Student: The target is an HU family DNA-binding protein from Spiroplasma: MVIGEERIKNFMQKSQIARAVQKKLELSEKEYKEVLEFILDKIATALIKGEKVTLRNFGTFTIKYRKARPGVNPQNSEPMAIPRKRVVKFNSCKALKKRVNEGK

The starting design is a 91-residue minibinder: GSEDSSRRLAREILEESLELLRKAEQSDDPDARRLGRKMAIMAGALVILLLPEEEVEEIRKEVEEELEEIAGEETAEEFKSAVEVVKEKLS

Predicted complex (target, then binder):
Amino acid sequence: MVIGEERIKNFMQKSQIARAVQKKLELSEKEYKEVLEFILDKIATALIKGEKVTLRNFGTFTIKYRKARPGVNPQNSEPMAIPRKRVVKFNSCKALKKRVNEGK
Amino acid sequence: GSEDSSRRLAREILEESLELLRKAEQSDDPDARRLGRKMAIMAGALVILLLPEEEVEEIRKEVEEELEEIAGEETAEEFKSAVEVVKEKLS
């Protein structure tokens, strides 16, 4: 399943690990978001450069391309080219897949 | 491979967070110093997720020493505690 950039941000903000660290450090919600956004910006920058980012026991984020193809403008039904797009793809590791299947 | 790029990313995050900490420690604003310390601690602990397991202890020791030098023993102790939390959740 392909996970978009918005899902990466939402996941990291709700991560059990990041929230456990927030609780341990007694960070306010504002402080937590500022620190997490710093880390997420670095991850996003690496992905934009075409690098893969692996989080241990969770999975790997990569950039994939959806190839260009002909299509139509949905607003007026006229022909248009649909350009090649970059999407963020997430591949979960076995440990996460097991947790998801078990609801843990 | 993806381990090499993630390792490079981890070191980049660490270097930048420590530089931000050095700047924050020069501030007259105690809230800025607190945020800088918490950012470095949290970033340092979370980069464990980007590191091969065999490198974690070496990097942890390096970060702990840097944090103590820049911001004192209490900051280094908070980092050690945050690392324990991450390791517990990874197990």
């Amino acid at each position: 399943m392909v996970i978009g950039e918005e899902r990466i941000k939402n996941f990291m903000q709700k991560s059990q690990i990041a929230r456990a660290v927030q609780k341990k450090l007694e960070l306010s919600e504002k402080e937590y978001k500022e620190v997490l956004e710093f880390i997420l910006d670095k991850i996003a920058t690496a992905l934009i450069k075409g690098e893969k980012v692996t989080l241990r026991n969770f999975g790997t984020f990569t950039i994939k391309y959806r190839k260009a193809r002909p299509g139509v403008n949905p607003q007026n039904s006229e022909p248009m080219a649909i350009p090649r797009k970059r999407v963020v793809k997430f591949n979960s590791c076995k440990a996460l897949k097991k947790r998801v299947n078990e609801g843990k | 491979g993806s381990e090499d790029s993630s390792r490079r990313l981890a070191r980049e995050i660490l270097e930048e967070s420590l530089e931000l900490l050095r700047k924050a420690e020069q501030s007259d604003d105690p809230d800025a110093r607190r945020l800088g310390r918490k950012m470095a601690i949290m970033a340092g602990a979370l980069v464990i997720l980007l590191l091969p397991e065999e490198e974690v202890e070496e990097i942890r020791k390096e970060v702990e020493e840097e944090l103590e030098e820049i911001a004192g023993e209490e900051t280094a102790e908070e980092f050690k505690s945050a690392v324990e939390v991450v390791k517990e959740k990874l197990s």

How does it sit?

Tutor: Binder helix 1 lies along target Phe38 and Lys42 and reaches the strand around Thr54. Helix 2 covers a hydrophobic patch including target Val21, Val35 and Ile39, while helix 4 meets target Ile17 and Lys24. All structures and effects on binding here are computed, not measured.

Student: Binder Ile48 grazes target Arg56, Ala82 grazes target Val21 and Leu25, and Leu90 touches target Ile17 and Asn57. With I48L, A82F and L90F, is the complex more or less stable?

Tutor: Less stable, in the prediction. Phe82 settles against target Val21 and Leu25, and Phe90 moves to target Phe58, but binder Met42 and Leu46 lose target Ala18. The added bulk may displace helix 2.

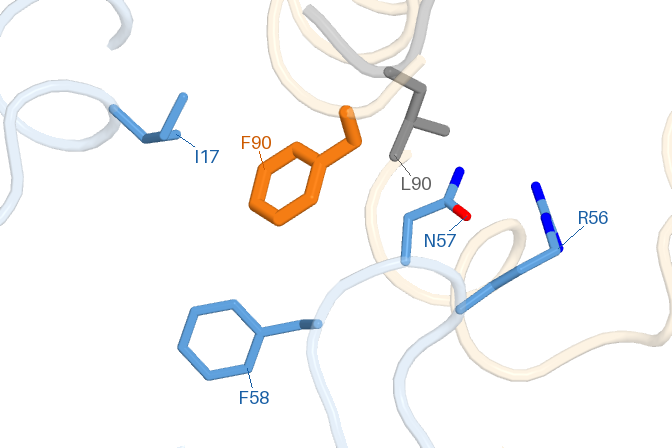
L90F near target Ile17, Asn57 and Phe58, with the old side chain gray, the new orange and target residues blue. Only one of the repeated predictions is pictured each time, with dashes for its possible hydrogen bonds; a bond that most other predictions lack is treated as absent in the text.

Student: Binder Ser6 hydrogen-bonds to target Thr54's backbone, and Arg34 bonds to target Glu26's backbone and pairs with Glu31. Would S6T, R34K and L90A improve the binder?

Tutor: Probably not; it looks worse. Thr6 adds a hydrogen bond, but Lys34 holds nothing steadily and Ala90 leaves target Ile17. Those losses may outweigh the gain.

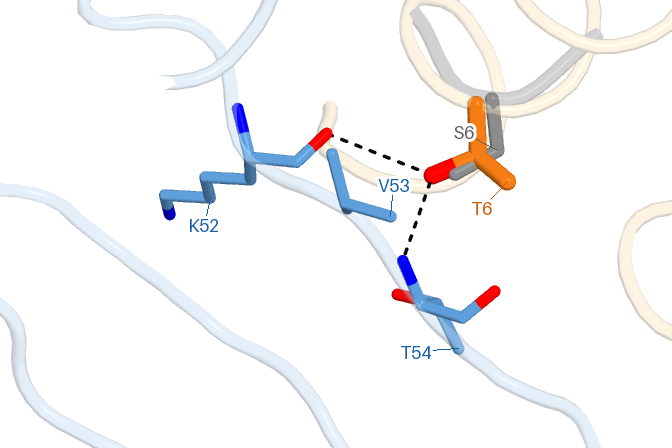
S6T beside target Lys52, Val53 and Thr54.

Student: Binder Ser2 touches target Lys52 and hydrogen-bonds to Thr54. With S2L and R34L, is binding up, down or flat?

Tutor: Flat, as modelled, so the parent sequence stays. Both positions lose their polar bonds, though new packing, such as binder Ile13 against target Ile39, may compensate.

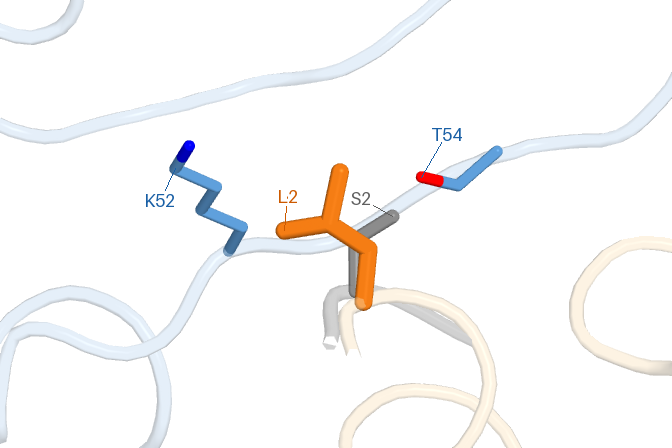
S2L beside target Lys52 and Thr54.

Student: Binder Leu49 shares a backbone hydrogen bond with target Arg56, and Leu50 rests on target Leu55. How would binding shift with R34F, L49I and L50H?

Tutor: It is predicted to weaken greatly. No reliable docked arrangement emerges, so contacts cannot explain it. Polar histidine may suit target Leu55 poorly, but no mutation is isolated.

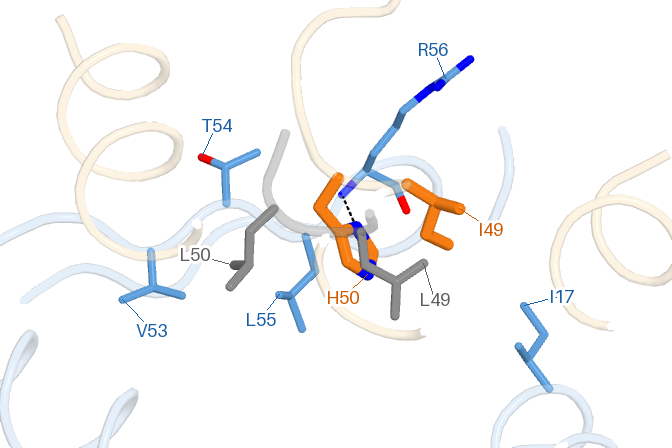
L50H and L49I with target Ile17, Leu55 and Arg56.

Student: Binder Leu20 touches target Phe38, and Leu46 touches target Ala18 and Ile39. Is binding impaired by L20K and L46F?

Tutor: No, predicted binding is enhanced, and this becomes the parent sequence. Lys20 still lies against target Phe38, while Phe46 reaches target Met12, Ile39, Ile43 and Leu55. The ring plausibly fills that hydrophobic pocket better, though either mutation could contribute.

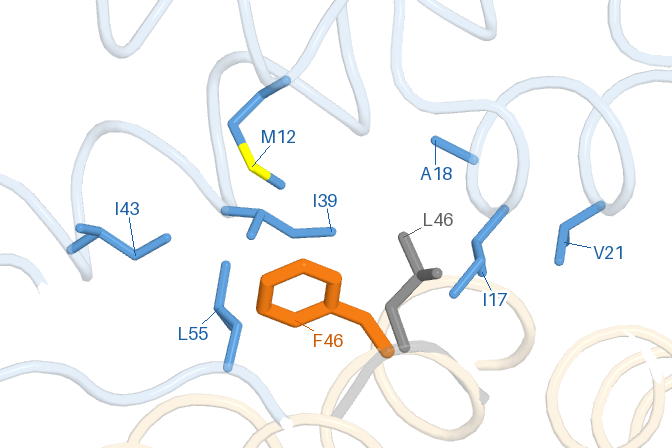
L46F among target Met12, Ala18, Ile39, Ile43 and Leu55.

Student: Now binder Ser2 touches target Lys52, Leu49 touches target Ile17, and the backbones of binder Leu49 and Leu51 bond to target Arg56. What do S2P, L49R and L51V do to the complex?

Tutor: It is predicted to be more stable, and all three carry forward. The backbone bonds persist, Arg49 leaves target Ile17, and binder Glu53 meets target Arg56. These shifts don't clearly explain the gain.

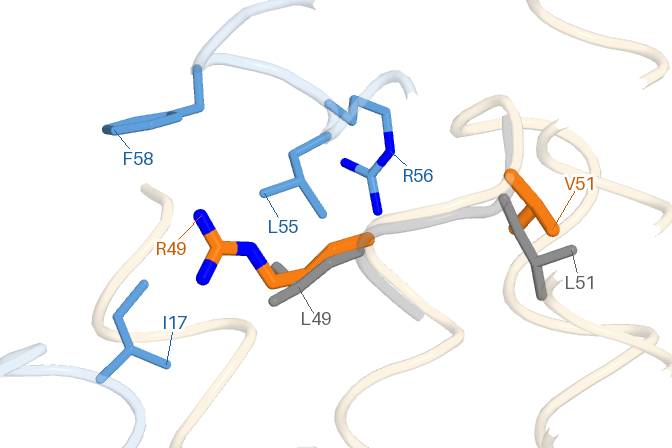
L49R and L51V near target Ile17, Leu55 and Arg56.

Student: Binder Gly1 and Gln26 have no steady partners, while Lys20 touches target Phe38. Would G1Q, K20L and Q26E help?

Tutor: Probably not; the variant looks far worse. Leu20 only brushes target Phe38, and binder Phe46 loses target Met12, suggesting a looser fit.

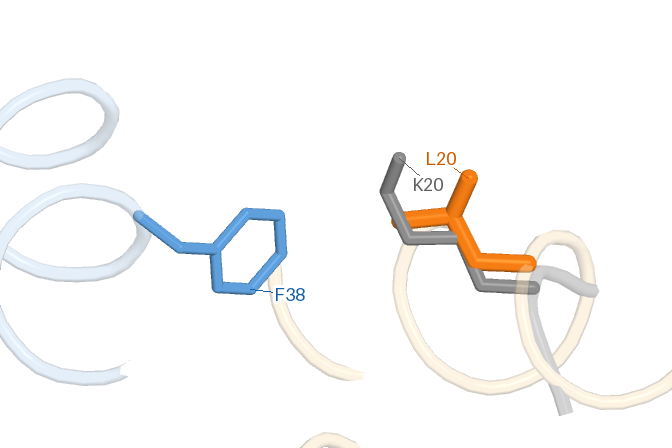
K20L beside target Phe38.

Student: Binder Ile13 touches target Lys42, Met39 touches target Val35 and Phe38, and Val51's backbone bonds to target Arg56. Up, down or flat for I13F, M39L and V51T?

Tutor: Predicted binding is sharply down, with no dependable placement of the binder. A bulky ring at 13 or branching at 39 might fit poorly, but that is conjecture.

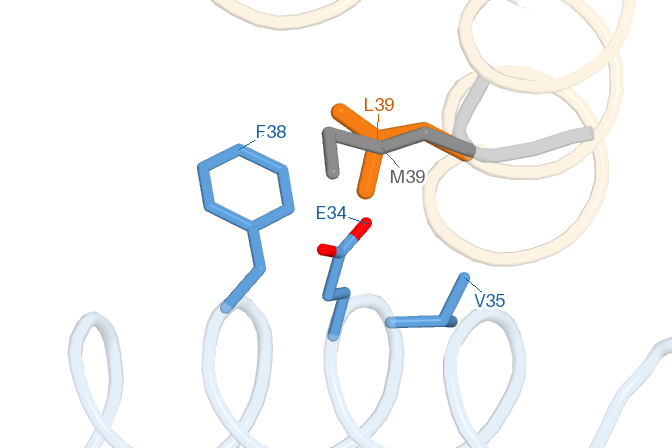
M39L with target Glu34, Val35 and Phe38.

Student: Binder Lys38 bonds to target Leu25's backbone and touches Leu27, while binder Phe46 occupies its pocket. How would binding shift with K38A and F46L?

Tutor: It is expected to weaken greatly. Ala38 loses the hydrogen bond, and Leu46 keeps only target Ile39. That supports a role for the ring, although both losses may matter.

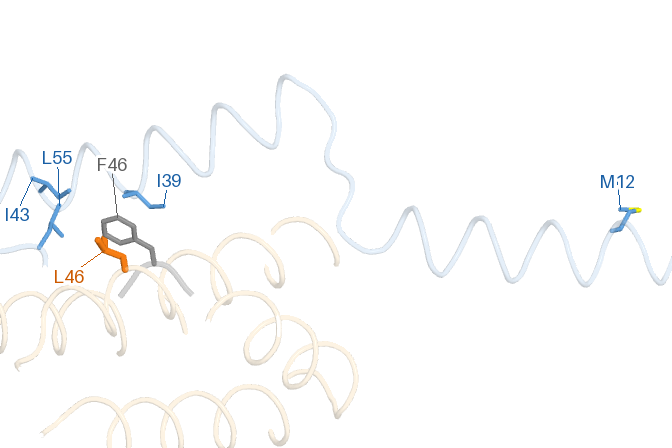
F46L among target Met12, Ile39, Ile43 and Leu55.

Student: Binder Leu9 nestles among target Lys42, Ile43, Ala46 and Val53. Is binding impaired by L9I, with S6T and R49L at those backbone-bonding positions?

Tutor: Yes, severely, in the prediction. Thr6 and Leu49 keep the bonds, but Ile9 loses target Lys42 and Ile43. Branching nearer the backbone may spoil the fit.

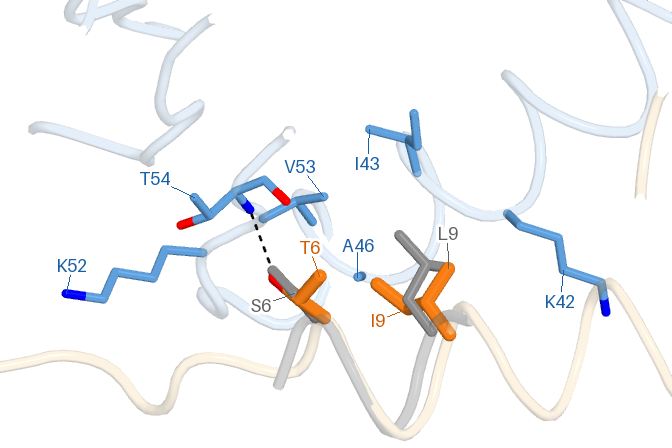
L9I and S6T near target Lys42, Ile43, Val53 and Thr54.

Student: Binder Glu58 has no steady target contact. Is the complex more or less stable with E58R plus K20L, beside target Phe38?

Tutor: Much less stable, as computed. Leu20 still touches target Phe38 and Arg58 finds no partner, so the contacts leave this unexplained.

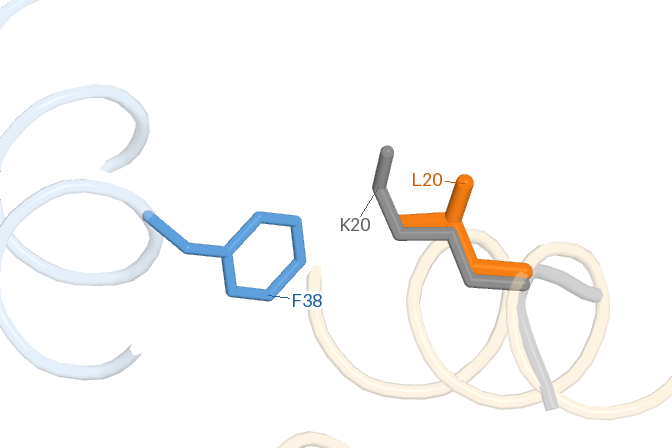
K20L beside target Phe38.

Student: Binder Ala43 grazes target Phe38 and Ile39. Would A43S with K20L make the binder better?

Tutor: Probably not; it looks worse, though contacts hardly change. Every variant restoring Leu20 has lost ground, suggesting lysine is preferred, perhaps because it can lie along the ring with its charge in water.

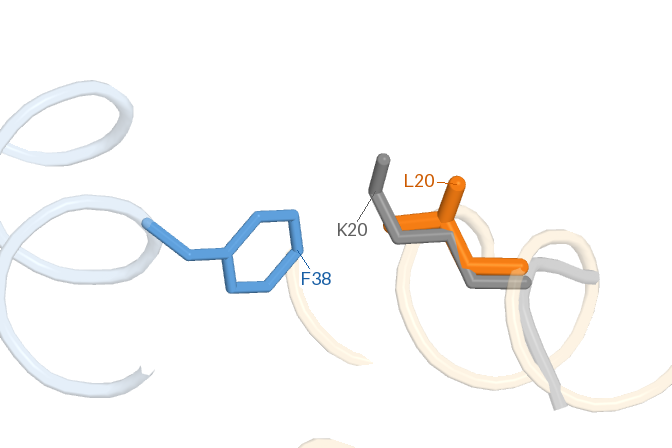
K20L next to target Phe38.

Student: Binder Glu3 has no steady partner, and Ile41 touches target Leu25. Up, down or flat for E3S and I41Q, again with A43S?

Tutor: Predicted binding is up, and all three join the parent sequence. Gln41 keeps target Leu25, which binder Ala82 now meets too, and both serines make only glancing contact. Removing a negative charge near target Glu51 might help, but the credit cannot be divided.

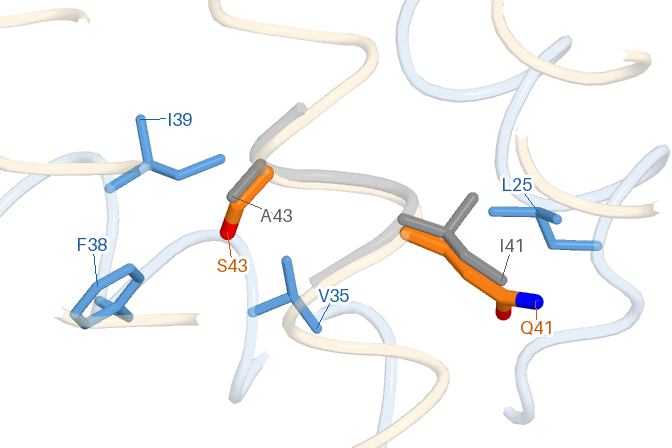
A43S and I41Q near target Leu25, Val35, Phe38 and Ile39.

Student: Binder Met42 sits among target Ala18, Val21, Tyr32 and Val35, and binder Val56 brushes target Arg56. How would binding shift with M42Y and V56E?

Tutor: It is predicted to weaken. Glu56 gains a salt bridge to target Arg56, but Tyr42 turns toward target Leu25 and Leu27. The vacated pocket probably suits flexible methionine better than a rigid ring.

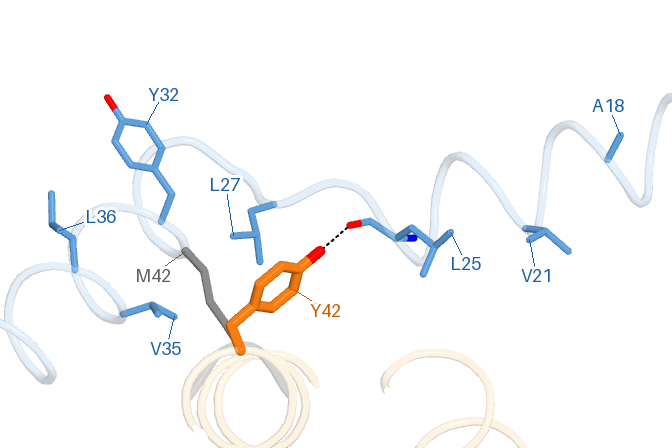
M42Y among target Ala18, Val21, Leu25, Leu27, Tyr32 and Val35.

Student: Binder Ser6 and Arg34 still make their polar bonds, and Glu78 skims target Leu25. Is binding impaired by S6L, R34K and E78D?

Tutor: Yes, as modelled. Leu6 touches target Val53 but lacks a hydroxyl for Thr54, Lys34 disengages, and Asp78 changes little. Binder Lys38 takes over target Glu31, apparently without making up the loss.

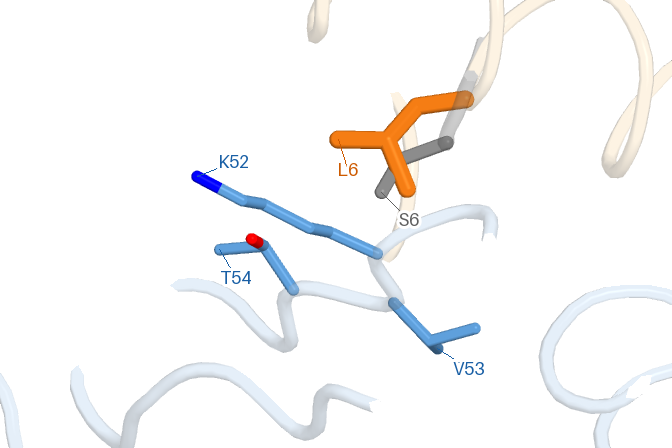
S6L beside target Lys52, Val53 and Thr54.

Student: Binder Glu16 touches target Phe38 and pairs with Lys42, while binder Ala82 touches target Leu25. With S6A, E16D and A82I, is the complex more or less stable?

Tutor: Far less stable, by prediction. Asp16 and Ile82 keep those partners, but Ala6 loses target Thr54 and binder Ser5 loses its bond to target Lys52. The start of helix 1 may come loose.

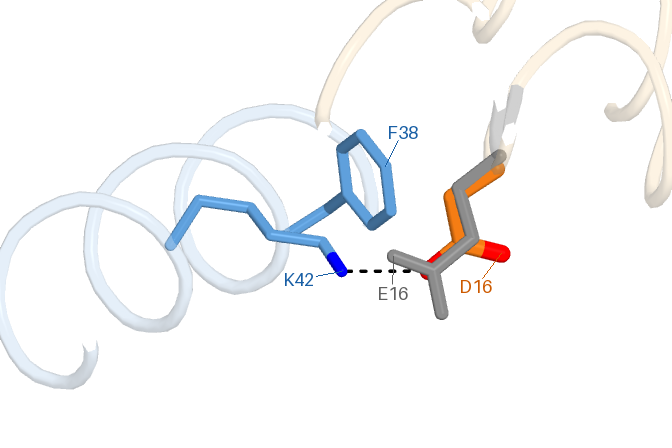
E16D beside target Phe38 and Lys42.

Student: Which design is best overall?

Tutor: The one carrying S2P, E3S, L20K, I41Q, A43S, L46F, L49R and L51V, predicted to be far better than the start, with a confidently modelled interface: GPSDSSRRLAREILEESLEKLRKAEQSDDPDARRLGRKMAQMSGAFVIRLVPEEEVEEIRKEVEEELEEIAGEETAEEFKSAVEVVKEKLS

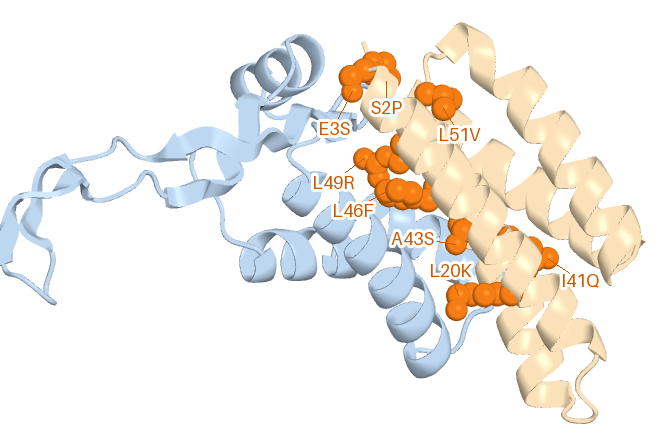
The final complex, with the target pale blue, the binder pale orange and side chains that differ from the start as orange spheres.

Student: What does this target want from a binder?

Tutor: The predictions favor well-fitted hydrophobic side chains: Phe46 in the pocket by target Met12 and Ile43, flexible Met42 by target Val21 and Tyr32, Leu9 by target Ile43 and Val53, and Leu50 on target Leu55. Around these, they favor Ser6's small hydroxyl at target Thr54, Lys20 on target Phe38, Lys38 reaching target Leu25's backbone, and backbone bonds to target Arg56. Binder Glu16 and Arg34 supply complementary charges, though one variant loses Arg34 without evident cost.

Since the mutations come in groups, each preference is an inference. The predictions argue against shrinking binder position 46, restoring leucine at 20, removing the hydroxyl at 6, or adding bulk that wins new contacts at the expense of the central packing.